Antibody Fv variants against PRTRC system protein C

Target, bacterial PRTRC system protein C: MAIQTTTLTRSFSYGGMTLPDPGKSLSLEDVRDVYAAAYPELVSASIEGPEKRGDNLIYTFKKGVGTKG

Starting Fv, with heavy (HC) and light (LC) chains each numbered sequentially: VH: EVQLVESGGGLVQPGGSLRLSCAASGFTGKEPMGNWVRQAPGKGLEWVGEIIGLKKGNTTHYAESVKGRFTISRDDSKNSLYLQMNSLKTEDTAVYYCARMELVPGSGGLATWVMDPWGQGTTVTVSS VL: DIVMTQTPLSLSVTPGQPASISCKSSQSLDDPVLPPNLNWVLQKPGQSPQRLIYEASNRASGVPDRFSGSGSGTDFTLKISRVEAEDVGVYYCMQGDTPYTFGQGTKLEIK

Backbone model:
């Protein structure tokens, strides 16, 4: 008899857009690097969260204008 | 306008090695992910592996059928992907395609990665 | 690995008639937030693969609206409302989580 476990997934948010997880083994900063290829402003973005929504963890990229403290 | 052109295919003996190249042209974007997919004669598509370009260095993943024998690399200065194939077997005989990943917007503020574009393919024949 | 199973493996259709292709995955492709990462790809005779459908139901650019995709969980369908001569080729479903896996393909021919 197989035991089923609930798997948490990741997704990412930028500017109101939901972005898929490009690779489960990637760190959050690596994921930012992947998306910075398409959205260059993300190179220095902060990463907030996670916000749990059911079995999904949502991380938000926030582009900064200035330096945080 | 992005085009991918594979090269380096040919006839090779079992146990031999071959290096495939995939040159991209017509794009100026940063495309962090690349893939190799193969198709044996008269058969379906089989994913071979991926490479993800990161600031800290590349991350690669391979299908079990080629793990330990094939290596994917990239040269961003030439907009190229490579597939180094070692210890080749007759079952590696196939047309090899490279493919990139494109991030496309969906409706409602969603986005997803799609495997596009695909190259035209290069044929590898492993024959004794 | 997620196994993708297509039926039928071969389909012969009179021009103007509908066609339907089933794709089943060995585990659910559902996501709480995103549409299922299920793609349909067409390989026309002598050509490289080209995308048709992504996220189960979104048509790729340039794909005629006679193509439609649907499904969730483990069951997905590609439909062609009126088959035309240029639709001949082999249709593959592909799940889009690494390691990527393809169905066996469905060969569509004109009768």

All structures and effects on binding described here were predicted, not measured.

1. The first step combined HC K56R + A111M, and predicted affinity increased over the starting design. Arg56, in CDR-H2, kept the salt bridge that lysine had made with target Asp30. Met111, in CDR-H3, retained the backbone hydrogen bond to target Thr18 and lay against Leu19, whereas alanine had touched Met17. Elsewhere, HC Leu103 reached target Pro20 and HC Gly109 lost its backbone bond to target Thr18. The longer nonpolar side chain may have suited this hydrophobic stretch, but neither change was tested alone. This variant became the incumbent, the design on which the next change was made.

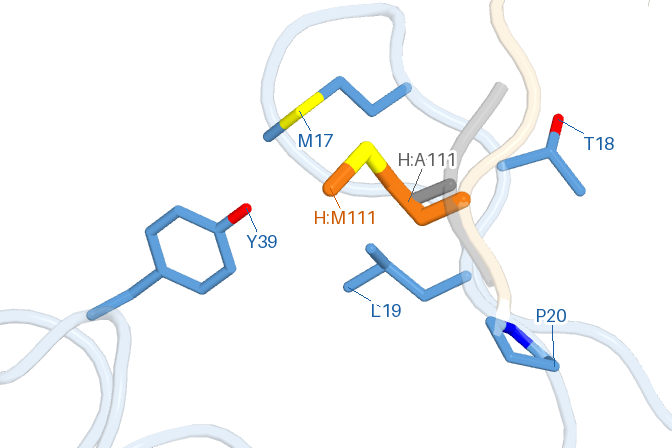
HC A111M beside target Met17, Thr18, Leu19, Pro20 and Tyr39, with the old side chain gray, the new one orange and the target blue. In every panel, a dashed line is a polar contact in that particular model; the discussion ignores those that don't recur across predictions.

2. LC D31H had a positive predicted effect. In CDR-L1, aspartate had hydrogen-bonded to target Thr9, and histidine rested against the same residue instead. A largely neutral ring may cover this strand at a lower desolvation cost than a carboxylate. The change was kept.

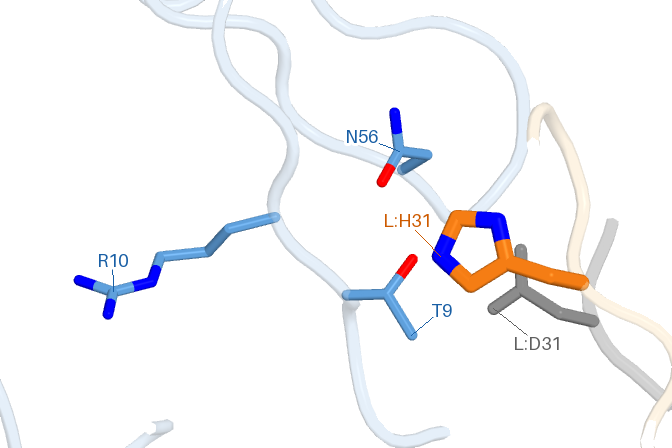
LC D31H with target Thr9, Arg10 and Asn56.

3. HC R56H was expected to hurt binding. Arginine had formed a salt bridge with Asp30 on the target helix, while histidine found no lasting contact. It was probably too short and too weakly charged to take over that role, and the incumbent kept Arg56.

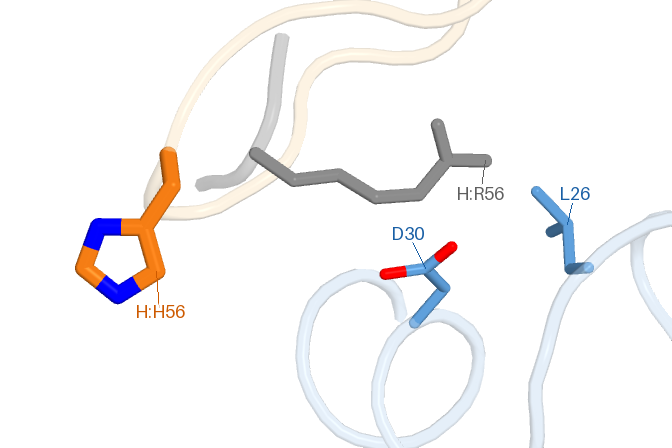
HC R56H with target Leu26 and Asp30.

4. With LC P32N, predicted affinity decreased. The contact made by this CDR-L1 position moved from target Asn56 to Asp55, and HC Ile52 came against target Leu26. These shifts do not clearly explain the loss, although proline may have helped to hold the loop in shape. The change was dropped.

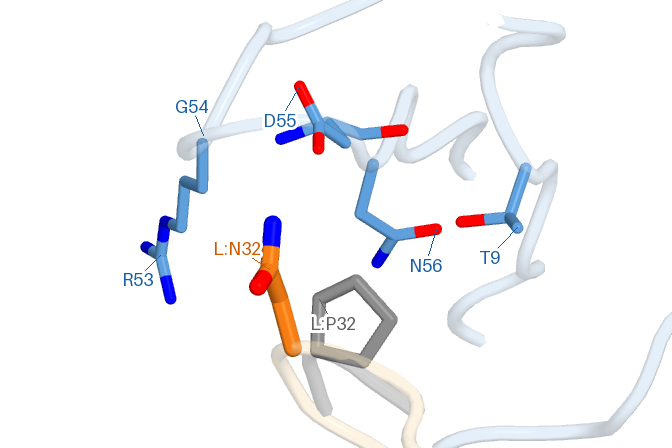
LC P32N near target Thr9 and Arg53 through Asn56.

5. The predicted effect of HC M111I + LC H31Y was strongly negative. In the incumbent, HC Met111 touched target Met17 and Leu19 and shared a backbone hydrogen bond with Thr18. Isoleucine kept Leu19 and reached target Tyr39, but lost Met17 and the hydrogen bond. LC Tyr31 gave up histidine's contact with target Thr9 and found no stable replacement. Either branching close to the CDR-H3 backbone or the larger ring in CDR-L1 could have been responsible, and neither was retained.

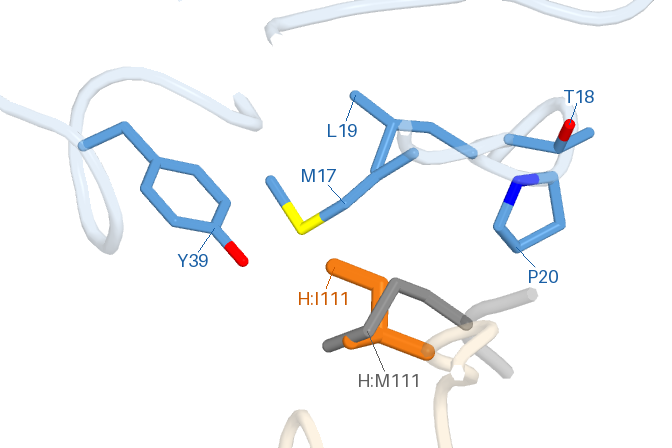
HC M111I with target Met17 through Pro20 and Tyr39.

6. HC K30R + R56K was expected to help. In CDR-H1, Lys30 had only grazed target Ala37. Arginine settled against it and engaged target Asp33 through a salt bridge and a hydrogen bond to its backbone. HC position 56 returned to lysine with its bridge to target Asp30 intact, and HC Met33 gained contact with target Pro22. The guanidinium group plausibly gripped the acidic helix better, though its share was not isolated. Both changes entered the incumbent.

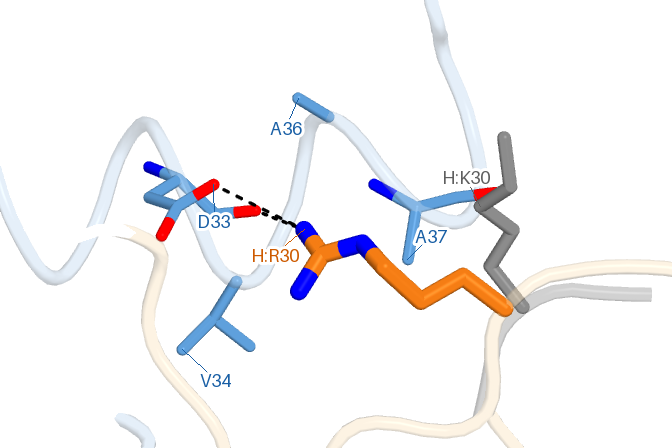
HC K30R beside target Asp33, Val34, Ala36 and Ala37.

7. Predicted affinity decreased sharply with HC L54K + K56R. Both CDR-H2 residues had met target Asp30, Leu54 through close packing and Lys56 through a salt bridge as well. The variant could not be placed reliably on the target, so its contacts were unknown. Earlier incumbents had tolerated Arg56, which cast suspicion on Lys54, but this pair alone could not settle the matter. The incumbent stood.

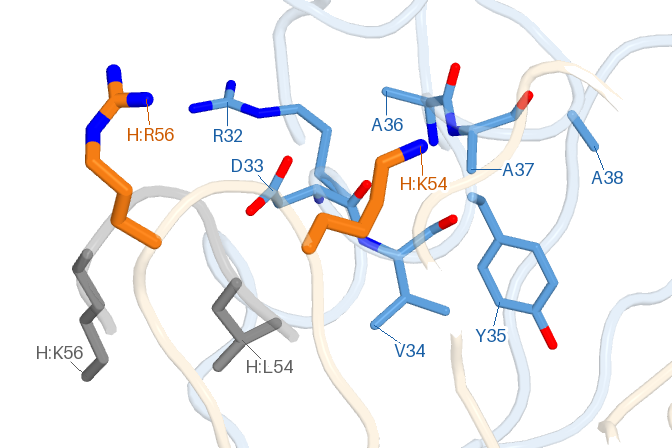
HC L54K + K56R laid onto the incumbent's pose, with target Arg32 through Ala38.

8. HC T59Y had a negative predicted effect. Threonine, in CDR-H2, had touched target Leu26, and tyrosine covered Ser25 too. However, HC Arg30 lost its salt bridge and hydrogen bond to target Asp33, along with its contact with Ala37. The bulky ring may have shifted the binder enough to cost more at the helix than it gained at the loop. Thr59 stayed.

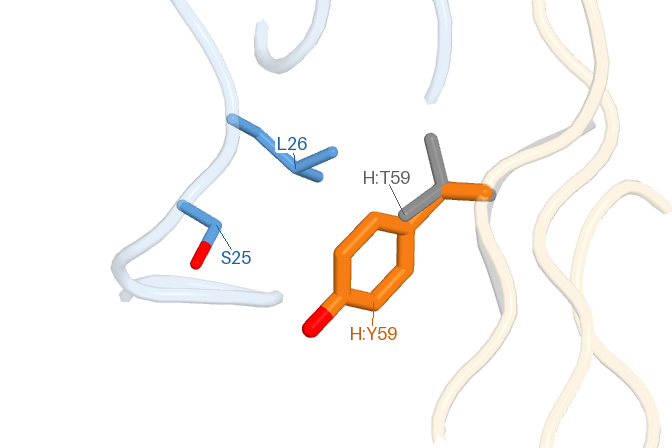
HC T59Y with target Ser25 and Leu26.

9. Together, HC P32L + K55R were expected to hurt considerably. Leu32, in CDR-H1, touched target Ala37 as proline had. Arg55, in CDR-H2, kept lysine's contacts with target Asp33 and added a salt bridge, while HC Arg30 slipped off target Ala37. The contacts do not account for so large a loss. Removing proline may have loosened CDR-H1, but the changes were not separated, and both were discarded.

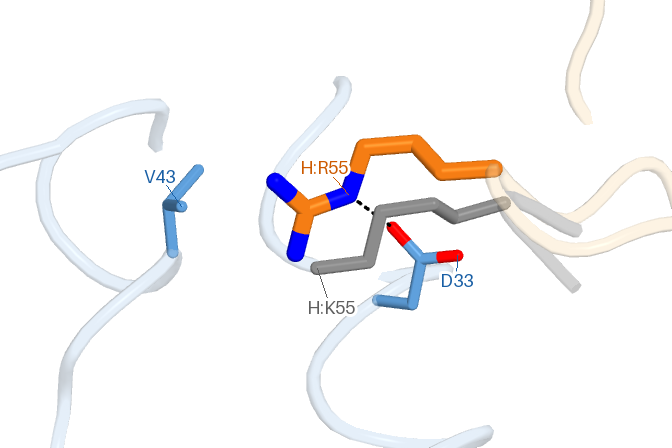
HC K55R with target Asp33 and Val43.

10. For HC P32M + G109I, predicted affinity decreased. Met32 touched target Val34 in addition to Ala37. Ile109, in CDR-H3, preserved glycine's backbone bond to target Thr18 and reached Gly16, while HC Met33 lost target Pro22. Proline restricts a backbone and glycine allows unusual turns, so replacing them may have cost more in loop shape than the added surface returned. Neither change was carried forward.

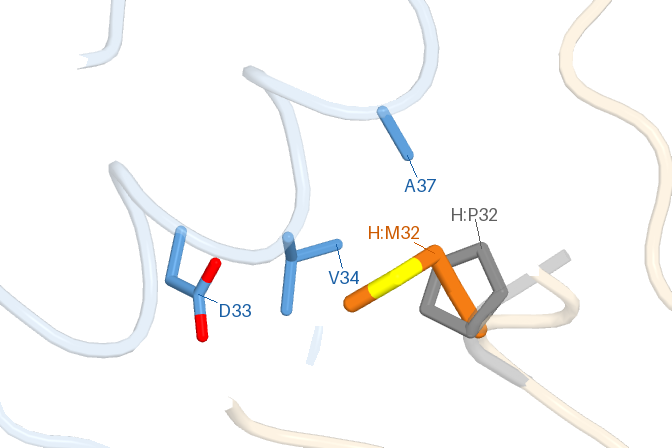
HC P32M beside target Asp33, Val34 and Ala37.

11. HC W113F left predicted affinity about the same. The CDR-H3 tryptophan had lain against target Pro20, Val34 and Tyr35, with a hydrogen bond to Tyr35. Phenylalanine lost that bond and Val34 but picked up target Pro22, and HC Leu103 replaced LC Leu34 against target Pro20. An aromatic ring in this nonpolar patch seemed to matter more than the hydrogen bond. The incumbent kept tryptophan.

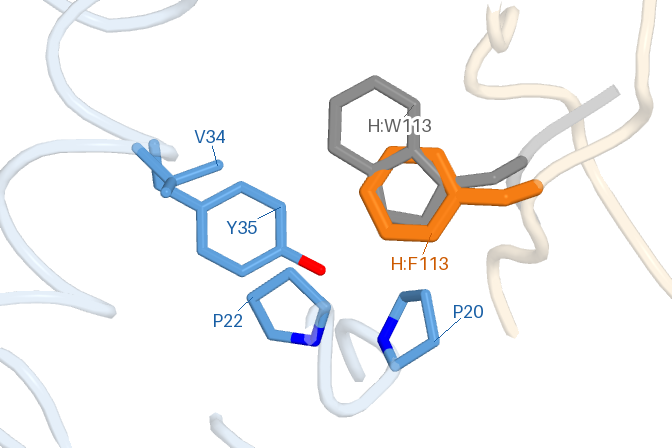
HC W113F among target Pro20, Pro22, Val34 and Tyr35.

12. On its own, HC L54K had a strongly negative predicted effect. Leucine had sat against target Asp30, and with lysine the complex again had no dependable arrangement. This change was therefore enough to produce a loss like that in step 7. Although the nearby helix is acidic, the site apparently needed a compact nonpolar side chain, perhaps because a charge would be partly buried there. Leu54 remained.

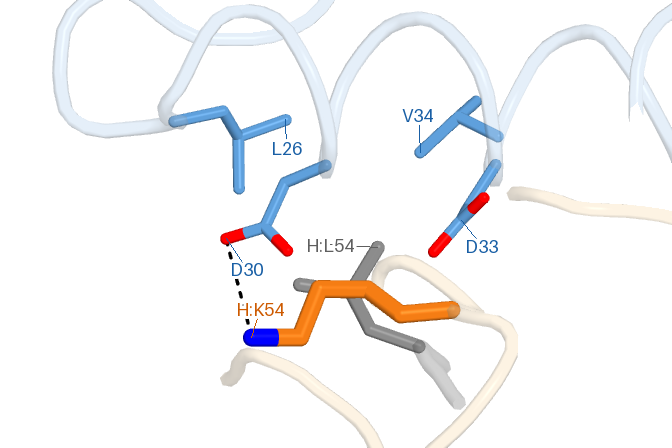
HC L54K with target Leu26, Asp30, Asp33 and Val34.

13. Predicted affinity increased with HC L110T. In CDR-H3, leucine had leaned on target Thr18, which threonine only brushed. LC Leu34 now reached Thr18, and LC Val33 moved from target Asn56 to Arg53. The smaller residue may have made room for CDR-L1, and threonine's preference for extended backbones may have suited pairing with the target strand. This variant became the incumbent.

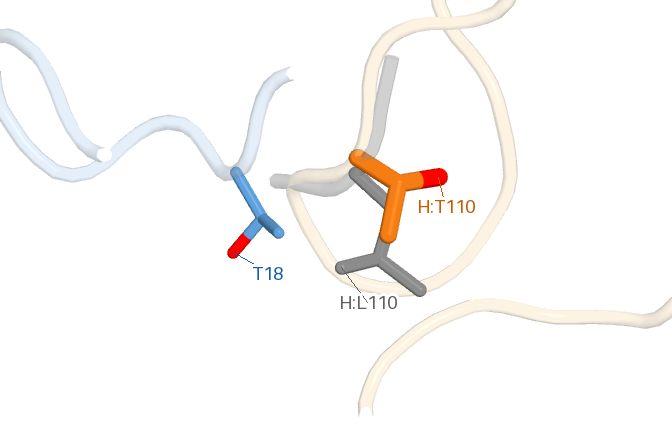
HC L110T beside target Thr18.

14. HC K56S was predicted to be roughly neutral. In this incumbent, lysine made only marginal contact with target Asp30, and serine formed a hydrogen bond to it. Taken with step 3, this suggested that some interaction with Asp30 was useful but that it did not have to be a salt bridge. Lys56 was left in place.

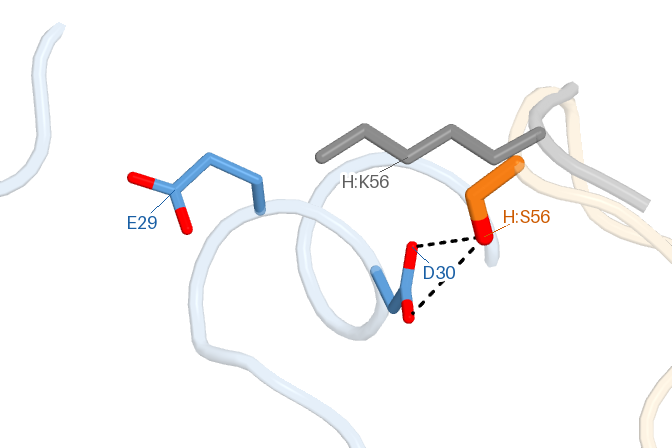
HC K56S with target Glu29 and Asp30.

15. LC T98V made no appreciable difference to predicted affinity. The CDR-L3 threonine had been just within reach of target Lys24, and the similarly sized valine had no persistent contact. HC Arg30 also sat less snugly against target Asp33. Position 98 was probably too peripheral for the swap to matter, and it was not adopted.

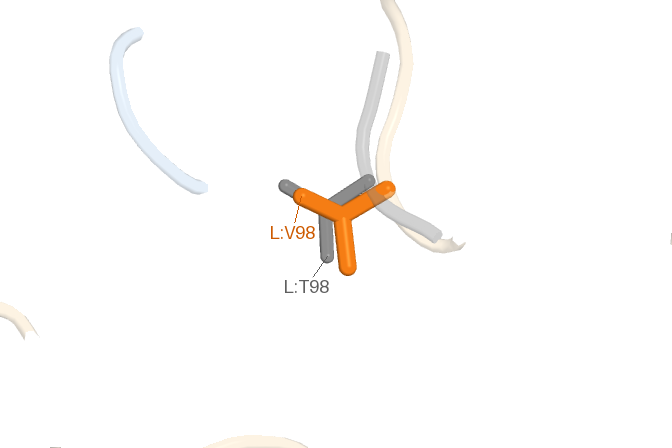
LC T98V, with no target residue close enough to be drawn.

16. The pair HC M111P + LC L34G was expected to hurt. Pro111 still touched target Leu19, but lost Met17 and the backbone bond to Thr18, and HC Gly109 lost its own bond to Thr18. Proline lacks an amide hydrogen and fits poorly into paired strands, which could explain this. In CDR-L1, glycine gave up leucine's contacts with target Thr18 and Pro20. Either change could have caused the decrease, and the incumbent was unchanged.

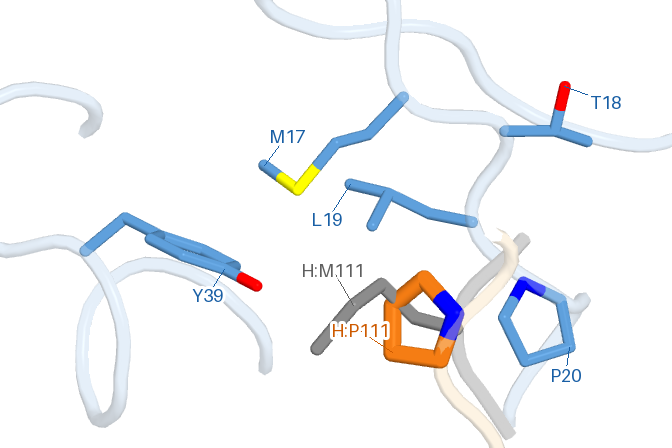
HC M111P near target Met17 through Pro20 and Tyr39.

17. For LC L34N, the predicted effect was negative. Leucine had covered target Thr18 and Pro20, whereas asparagine only skimmed Thr18. New contacts elsewhere, including HC Thr110 with target Thr18 and HC Trp113 with target Pro20, did not compensate. A polar amide was probably a poor match for this largely nonpolar surface, and Leu34 was kept.

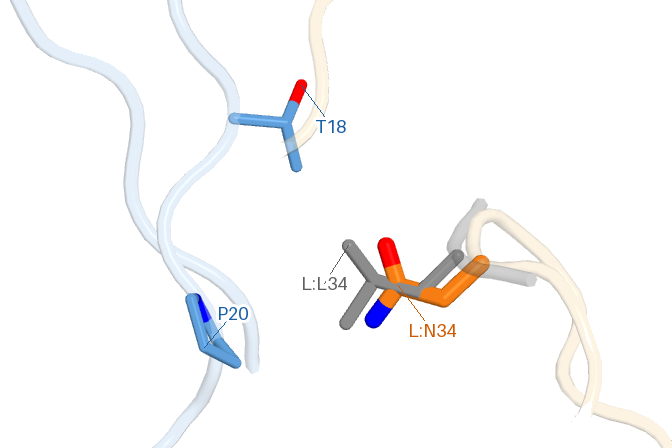
LC L34N with target Thr18 and Pro20.

18. HC I52W + K55N decreased predicted affinity. In CDR-H2, Ile52 had touched target Leu26, while tryptophan lay against Pro22 and Val34 instead. Asn55 kept the backbone hydrogen bond to target Asp33 and added further hydrogen bonding and packing there, but HC Arg30 no longer fitted closely against target Asp33 and Ala37. The larger ring or the new amide may have displaced it. Neither change was kept.

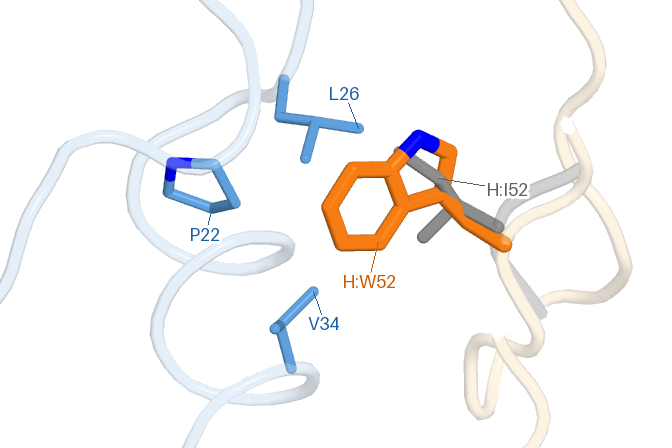
HC I52W beside target Pro22, Leu26 and Val34.

The best design overall was the incumbent from step 13. It differed from the start by HC K30R + L110T + A111M and LC D31H, and its predicted affinity was far higher, with a confidently modelled interface.

Final Fv: VH: EVQLVESGGGLVQPGGSLRLSCAASGFTGREPMGNWVRQAPGKGLEWVGEIIGLKKGNTTHYAESVKGRFTISRDDSKNSLYLQMNSLKTEDTAVYYCARMELVPGSGGTMTWVMDPWGQGTTVTVSS VL: DIVMTQTPLSLSVTPGQPASISCKSSQSLDHPVLPPNLNWVLQKPGQSPQRLIYEASNRASGVPDRFSGSGSGTDFTLKISRVEAEDVGVYYCMQGDTPYTFGQGTKLEIK

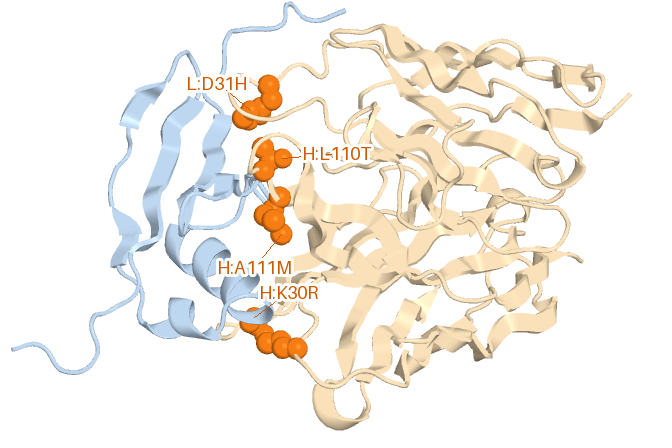
The whole final complex, with the target pale blue, the binder pale orange and the side chains that differ from the start as orange spheres.

Along the target strand from Met17 to Leu19, the predictions favored a CDR-H3 that kept its backbone bonds to target Thr18 through HC Gly109 and Met111, with the small Thr110 between them. Nonpolar residues surrounded this pairing: LC Leu34 on target Thr18 and Pro20, HC Leu103 on target Tyr35 and Tyr39, and either tryptophan or phenylalanine at HC 113 against Tyr35. Near target Thr9 and Asn56, they preferred histidine to aspartate at LC 31 and proline to asparagine at LC 32.

At the acidic helix, the predictions favored designs with HC Arg30 on target Asp33 and HC Leu54 against target Asp30, while HC 56 accepted lysine, arginine or serine. The clearest thing to avoid was lysine at HC 54. Histidine at HC 56, tyrosine at HC 59 and asparagine at LC 34 were also disfavored. Replacing HC Pro32, Ile52, Lys55 or Gly109, or putting isoleucine or proline at HC 111, fared poorly too, though only paired changes were tested there. Added bulk or an extra salt bridge was not expected to help where it came at the expense of HC Arg30's fit on the helix.